# Refining a minibinder against a Tautonia response regulatory protein

The starting design is a 90-residue minibinder that the prediction cannot place reliably on its target, a response regulatory domain-containing protein from Tautonia. Every structure and binding outcome here comes from computation rather than experiment.

Target sequence: MDRQLVVIHERRGSWAAQLRGRLHHRPVRWRETRGTEGLLDALGGSPCPILVLDVGPRAAEGLDRLVRASARAPSALILALDPEDRPEVRHLARPAGASMLWSGFAPPPDVAALVDRWIDVARLRASRAGRAALPGYEPDPSDDPLALLGP

Starting design: SEKFLEKFQKFQEELHKKFREKLEALAKKGNTSGVRPIYKKYREAEHAIIRKALHRLDNPDDDDSDEAVAAVFAAAIEIFIKELDDDDDD

A model of the two together, with the target as the first chain:
Amino acid sequence: MDRQLVVIHERRGSWAAQLRGRLHHRPVRWRETRGTEGLLDALGGSPCPILVLDVGPRAAEGLDRLVRASARAPSALILALDPEDRPEVRHLARPAGASMLWSGFAPPPDVAALVDRWIDVARLRASRAGRAALPGYEPDPSDDPLALLGP
Amino acid sequence: SEKFLEKFQKFQEELHKKFREKLEALAKKGNTSGVRPIYKKYREAEHAIIRKALHRLDNPDDDDSDEAVAAVFAAAIEIFIKELDDDDDD
Repeated sequence: MDRQLVVIHERRGSWAAQLRGRLHHRPVRWRETRGTEGLLDALGGSPCPILVLDVGPRAAEGLDRLVRASARAPSALILALDPEDRPEVRHLARPAGASMLWSGFAPPPDVAALVDRWIDVARLRASRAGRAALPGYEPDPSDDPLALLGP
Repeated sequence: SEKFLEKFQKFQEELHKKFREKLEALAKKGNTSGVRPIYKKYREAEHAIIRKALHRLDNPDDDDSDEAVAAVFAAAIEIFIKELDDDDDD
């Protein structure tokens, strides 16, 4: 079964409800997590998962979960959400491993569109897992965790 | 404070710059097998400075001076650079 793993880490189910409904037509395997242990366990279910992570009310704890998630799944595509638009999250989310940070209000249709695109990127990453070490950095930034370090 | 986060940003940018320079050198040699190990070392260095930054954010009353925190950041970068130099013996 070629279902793409999408992990949603949040305190309430609002993002899960939005994304499942908007992406019901895609072959996705959804996992909802609330705690760190569950998050890391869920990420082990695919070499190239997609993670939507709400940083939560305590930035340091949310950023630590992001670091751990990135370490657990180095090829993951990770969207960090910070509706409070906090400076520590703005500075630390990408170094911690986020592929993208969405600060402030994140419109659900736009988040769903991003995840929709990322399903295709993640499938390509999975097919190229042995190529992740290619020199030059250049072939496809969305393809390779190293591309998430540039520009 | 935001001053601390800006210092973190500058150290992270320097670490990233050294990493990119090494990747470009590997690309010129056509060395694909060296990319993943260097990325792992880069992430280890980045995690070290991030964990110190998170500790400082959780413990704002800590008396660690900005200079002491900066020394931890600099040490992580120096370790990474040393590991890059060890790999130049190919």

Each trial alters the running best, initially this design, and is compared with it. Substitutions are always in the binder.

## Trial 1: V35A and Y39K

With V35A and Y39K in helix 2, computed binding goes down. One shortens a hydrophobic side chain, and the other trades an aromatic ring for a positive charge. Neither design docks reliably, so contacts cannot explain the decline, and the starting design stays.

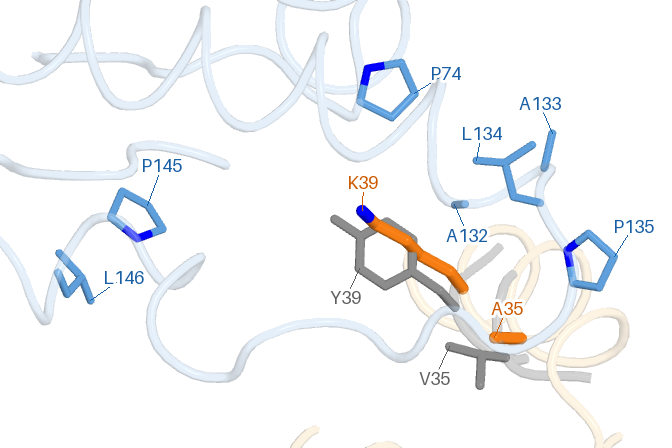
Y39K and V35A, with old side chains in gray, new ones in orange, and target residues including P74, P135 and P145 in blue. Dashes in these pictures mark polar contacts in a single prediction; the description keeps to bonds found in a majority of the models.

## Trial 2: F19W and L57A

F19W in helix 1 comes with L57A in helix 2, and computed binding goes down. The pair enlarges a ring and trims a leucine, but the binder still has no dependable placement from which to read a cause. Both are dropped.

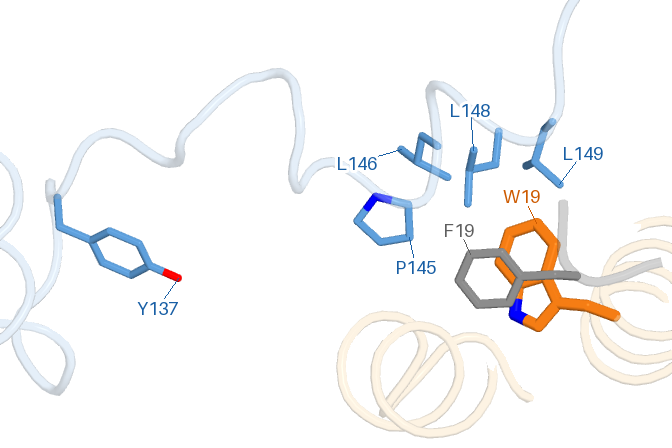
F19W, with target Y137, P145, L146, L148 and L149.

## Trial 3: I50V

I50V removes one carbon from a helix 2 side chain, and computed binding goes up sharply. The previously unsettled binder now has a well-defined position, with V50 resting against target P95 and A96.

Proline and alanine offer a compact nonpolar surface, and valine plausibly fits it where the longer isoleucine crowds the helix. V50 is carried forward.

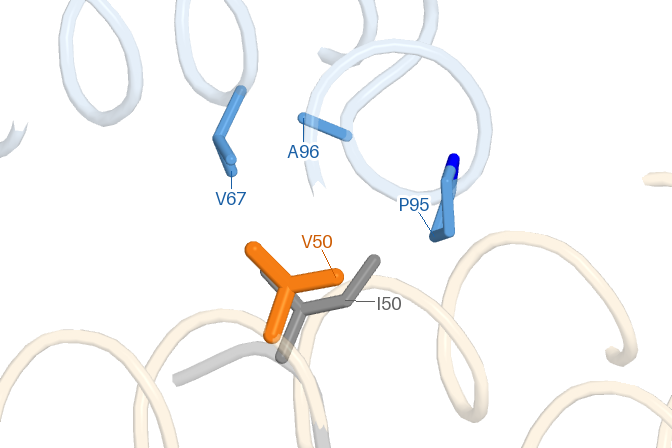
I50V, with target V67, P95 and A96.

## Trial 4: Y39E

After Y39E in helix 2, computed binding goes down. The tyrosine grazes target P74, whereas the glutamate finds no lasting partner. The binder also moves, and its R43 loses hydrogen bonds to target S70 and the backbone of target P95 and A96.

The ring may help set the docking geometry despite its light contact. Y39 stays.

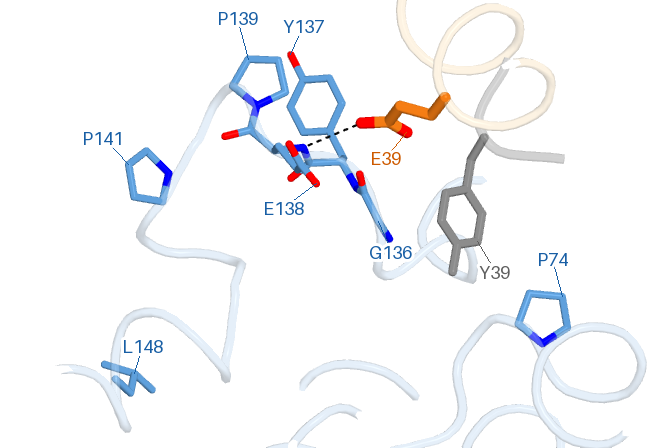
Y39E, with target residues including P74, Y137 and L148.

## Trial 5: L5Q and R43Y

When L5Q in helix 1 joins R43Y in helix 2, computed binding goes down steeply. In the running best, L5 lies against target P87, E88 and H91, while R43 hydrogen-bonds to target S70 and the backbone of P95 and A96. The variant cannot be placed reliably and is discarded.

Glutamine makes a hydrophobic contact polar, and tyrosine lacks arginine's flexible array of hydrogen-bond donors. Either change could be responsible.

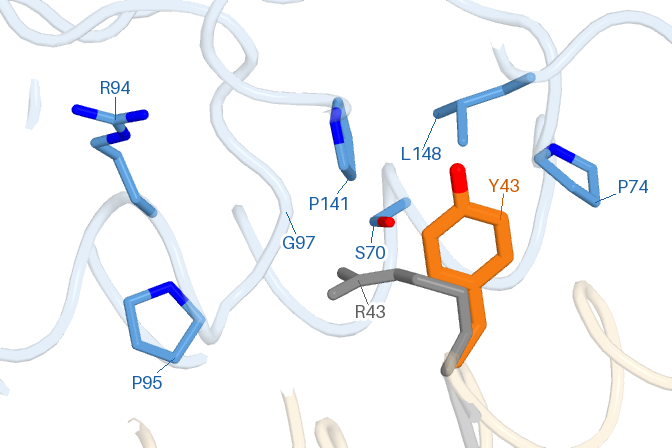
R43Y laid onto the earlier design's pose, with target residues including S70, R94 and P95.

## Trial 6: A27F and R36H

This trial makes A27F in helix 1 and R36H in helix 2. Computed binding goes down. Position 27 makes no sustained contact with either side chain. R36 brushes target S75 and L149, whereas H36 meets target Y137 in an altered pose.

A new contact need not help when the whole binder moves. Neither substitution is kept.

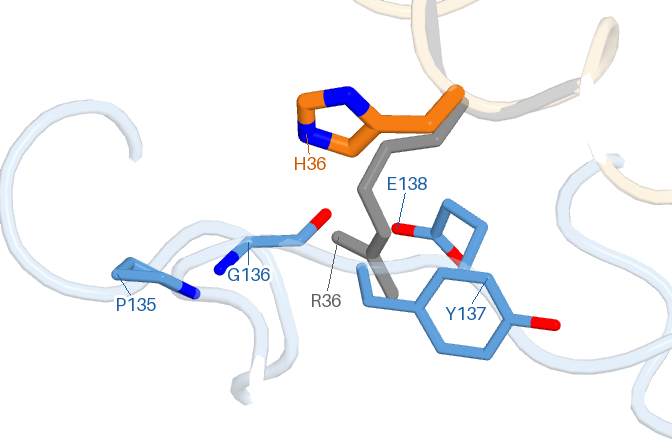
R36H, with the old binder laid onto the new pose and target P135, G136, Y137 and E138.

## Trial 7: Q9D and L57I

With Q9D in helix 1 and L57I in helix 2, computed binding goes up by a wide margin. Like the glutamine, D9 leans on target H91 and hydrogen-bonds to it. Like the leucine, I57 skims target E88 and L92. Elsewhere, binder Y39 gains contact with target P135.

A short, charged carboxylate may partner histidine better than an amide does, but such similar contacts neither explain the size of the gain nor identify its source. Both substitutions enter the running best.

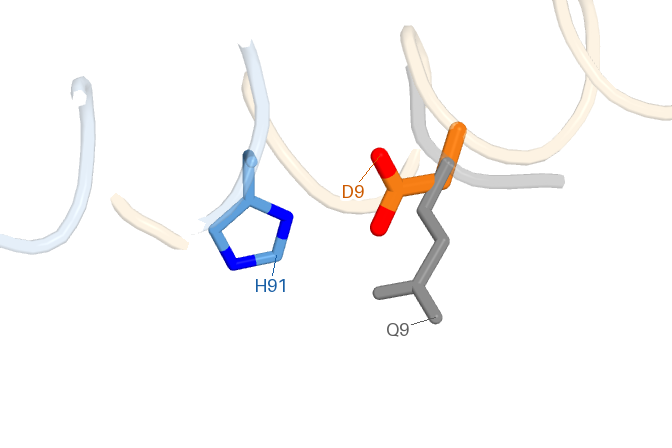
Q9D, with target H91.

## Trial 8: F8L and R36Y

F8L in helix 1 is paired with R36Y in helix 2, and computed binding goes down sharply. F8 spans target L92 and P95, while L8 reaches only L92. Y36 lightly meets target P74 and S75, where R36 has no regular partner. As the binder moves, its Y39 exchanges target P135 for P145.

The cost could lie in either substitution or in the resulting rearrangement. Both are dropped.

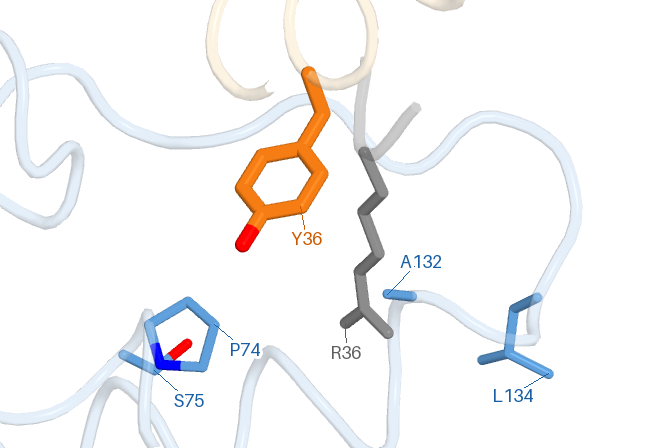
R36Y, with target P74, S75, A132 and L134.

## Trial 9: F8L and D58E

Combining F8L with D58E in helix 2 sends computed binding down. The binder repositions, and leucine again holds target L92 without P95. E58 sits against target A60, as the shorter aspartate does.

Leucine is common to this decline and the previous one, which casts suspicion on it without isolating its effect. The running best stands.

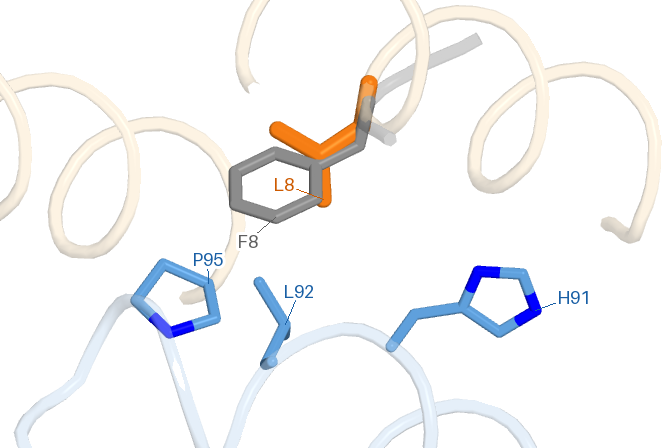
F8L, with target H91, L92 and P95.

## Trial 10: F8H and D58A

With F8H in helix 1 and D58A in helix 2, computed binding goes up. H8 retains target L92 but gives up P95, and A58 has only a faint version of the aspartate's contact with target A60. In the adjusted pose, binder H47 settles against target A96, while binder Y39 leaves target P135.

Losing P95 at position 8 is therefore compatible with improvement. Histidine's flat, polar ring may suit the site, or removing the charge at 58 may help beside a nonpolar alanine. Both substitutions are carried forward.

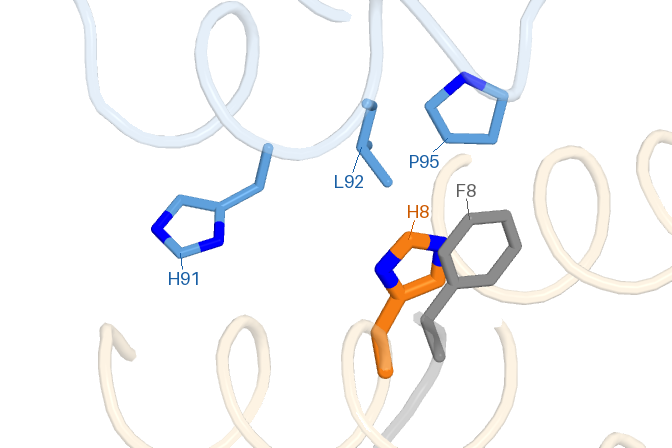
F8H, with target H91, L92 and P95.

## Trial 11: H8L and E46V

H8L in helix 1 and E46V in helix 2 take computed binding down steeply. Their target partners remain L92 and P95, respectively. However, the binder moves: its I57 presses on target E88, while its H47 loses contact with target S70 and A96, including the hydrogen bond to the A96 backbone.

Disruption around H47 is a plausible cause, though either substitution could trigger it. H8 and E46 stay.

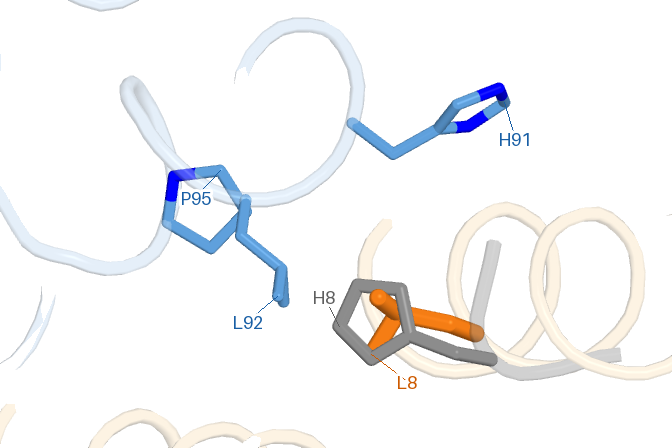
H8L, with target H91, L92 and P95.

## Trial 12: E46Q

E46Q in helix 2 leaves computed binding about level. Glutamate rests against target P95, and the similarly sized, neutral glutamine only grazes it. The negative charge appears dispensable, but with no gain, E46 remains.

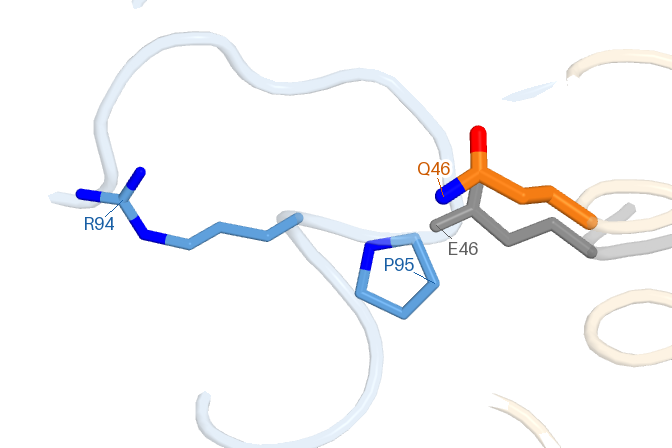
E46Q, with target R94 and P95.

## Trial 13: L23F

After L23F in helix 1, computed binding is essentially unchanged. Leucine contacts target L149, whereas the bulkier phenylalanine has no consistent partner in a somewhat different pose. That contact seems nonessential, or the movement compensates for it. L23 is retained.

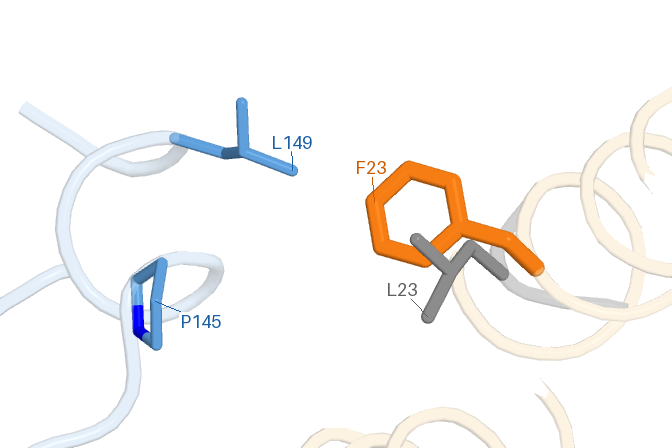
L23F, with target P145 and L149.

## Trial 14: L23F and E46Q

When L23F and E46Q are combined, computed binding holds steady. The binder moves, position 23 lets go of target L149, and position 46 loosens against target P95. This echoes the separate trials with no sign of cooperation, and the pair is set aside.

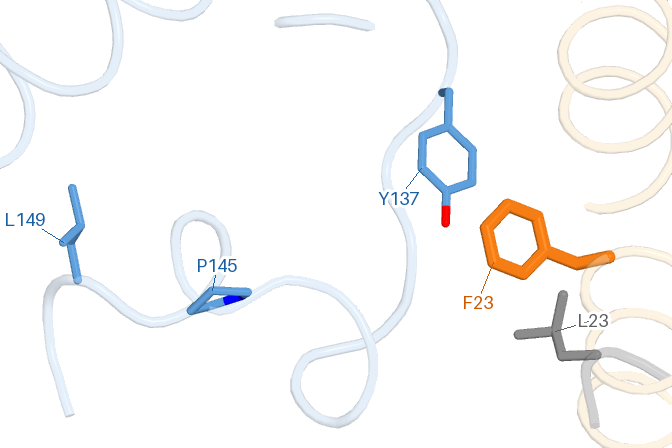
L23F, with target Y137, P145 and L149.

## Trial 15: H16Q and E46Q

H16Q in helix 1, together with E46Q, makes little difference to computed binding. H16 has no persistent partner, and Q16 merely brushes G150 and P151 at the end of the target chain. Q46 again eases away from target P95. These light contacts seem to matter little, and neither substitution is adopted.

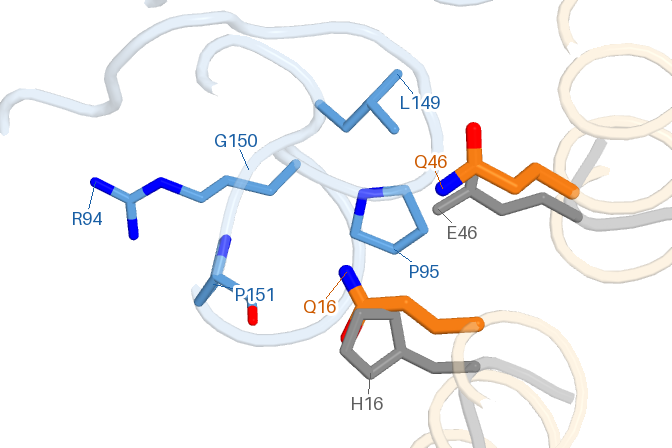
E46Q and H16Q, with target R94, P95, L149, G150 and P151.

## Trial 16: H16E and T32Y

With H16E in helix 1 and T32Y in helix 2, computed binding stays about the same. Neither position engages the target consistently before or after, which probably explains why a new charge and a larger ring are tolerated. The running best is unchanged.

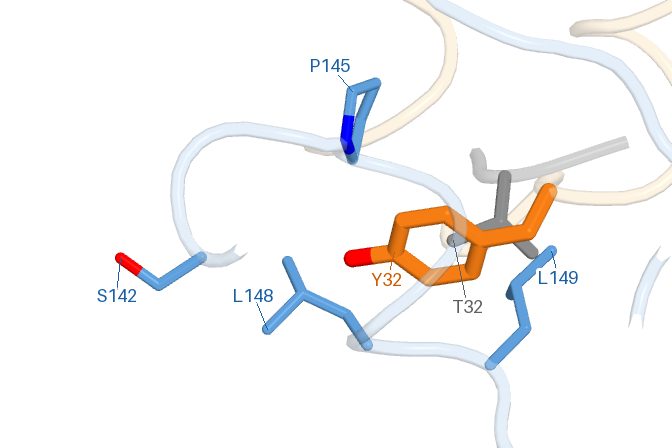
T32Y, with target S142, P145, L148 and L149.

## The resulting design

The overall best comes from trial 10 and carries F8H, Q9D, I50V, L57I and D58A. Its computed binding is far above that of the starting design, and its interface is confidently predicted.

Final design: SEKFLEKHDKFQEELHKKFREKLEALAKKGNTSGVRPIYKKYREAEHAIVRKALHRIANPDDDDSDEAVAAVFAAAIEIFIKELDDDDDD

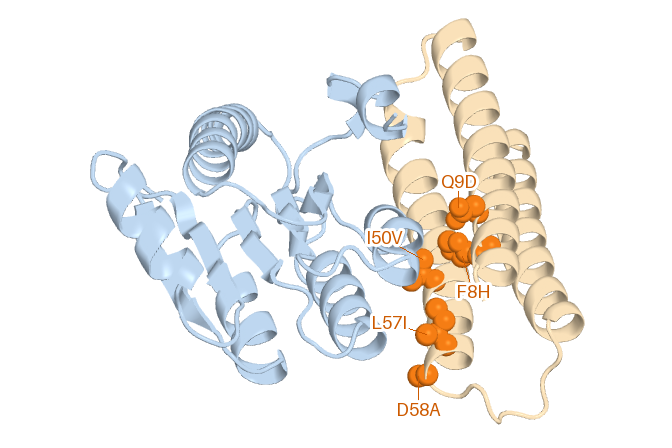
The final complex, with the target pale blue, the binder pale orange, and side chains that differ from the start as orange spheres.

## What this target wants from a binder

The predictions favor a close fit between binder helix 2 and target P95 and A96. The clearest evidence is at position 50, where compact valine far outperforms isoleucine. Binder H47 covers target V67, S70, A71 and A96 and hydrogen-bonds to the A96 backbone, while binder R43 bonds to target S70, suggesting that both positions need hydrogen-bond donors. Further along, binder R51 meets target V67, and binder L54 lays a hydrophobic side chain across target L63, D64 and L92.

On helix 1, the favored design has hydrophobic L5 against target P87, E88 and H91, a hydrogen-bond acceptor at 9 for target H91, histidine at 8 against target L92, and Q12 against target P95. The preferences at 5, 8 and 9 rest on paired substitutions. Near the target's C-terminus, binder V35 meets P145, binder Y39 meets L148, and binder R20 and L23 meet L149.

The predictions tolerate the changes tried at binder positions 16, 23 and 32, as well as glutamine at 46. They argue against a charged replacement for Y39, against leucine at 8 in every pairing tried, and against changes that pull binder R43 or H47 away from their hydrogen bonds.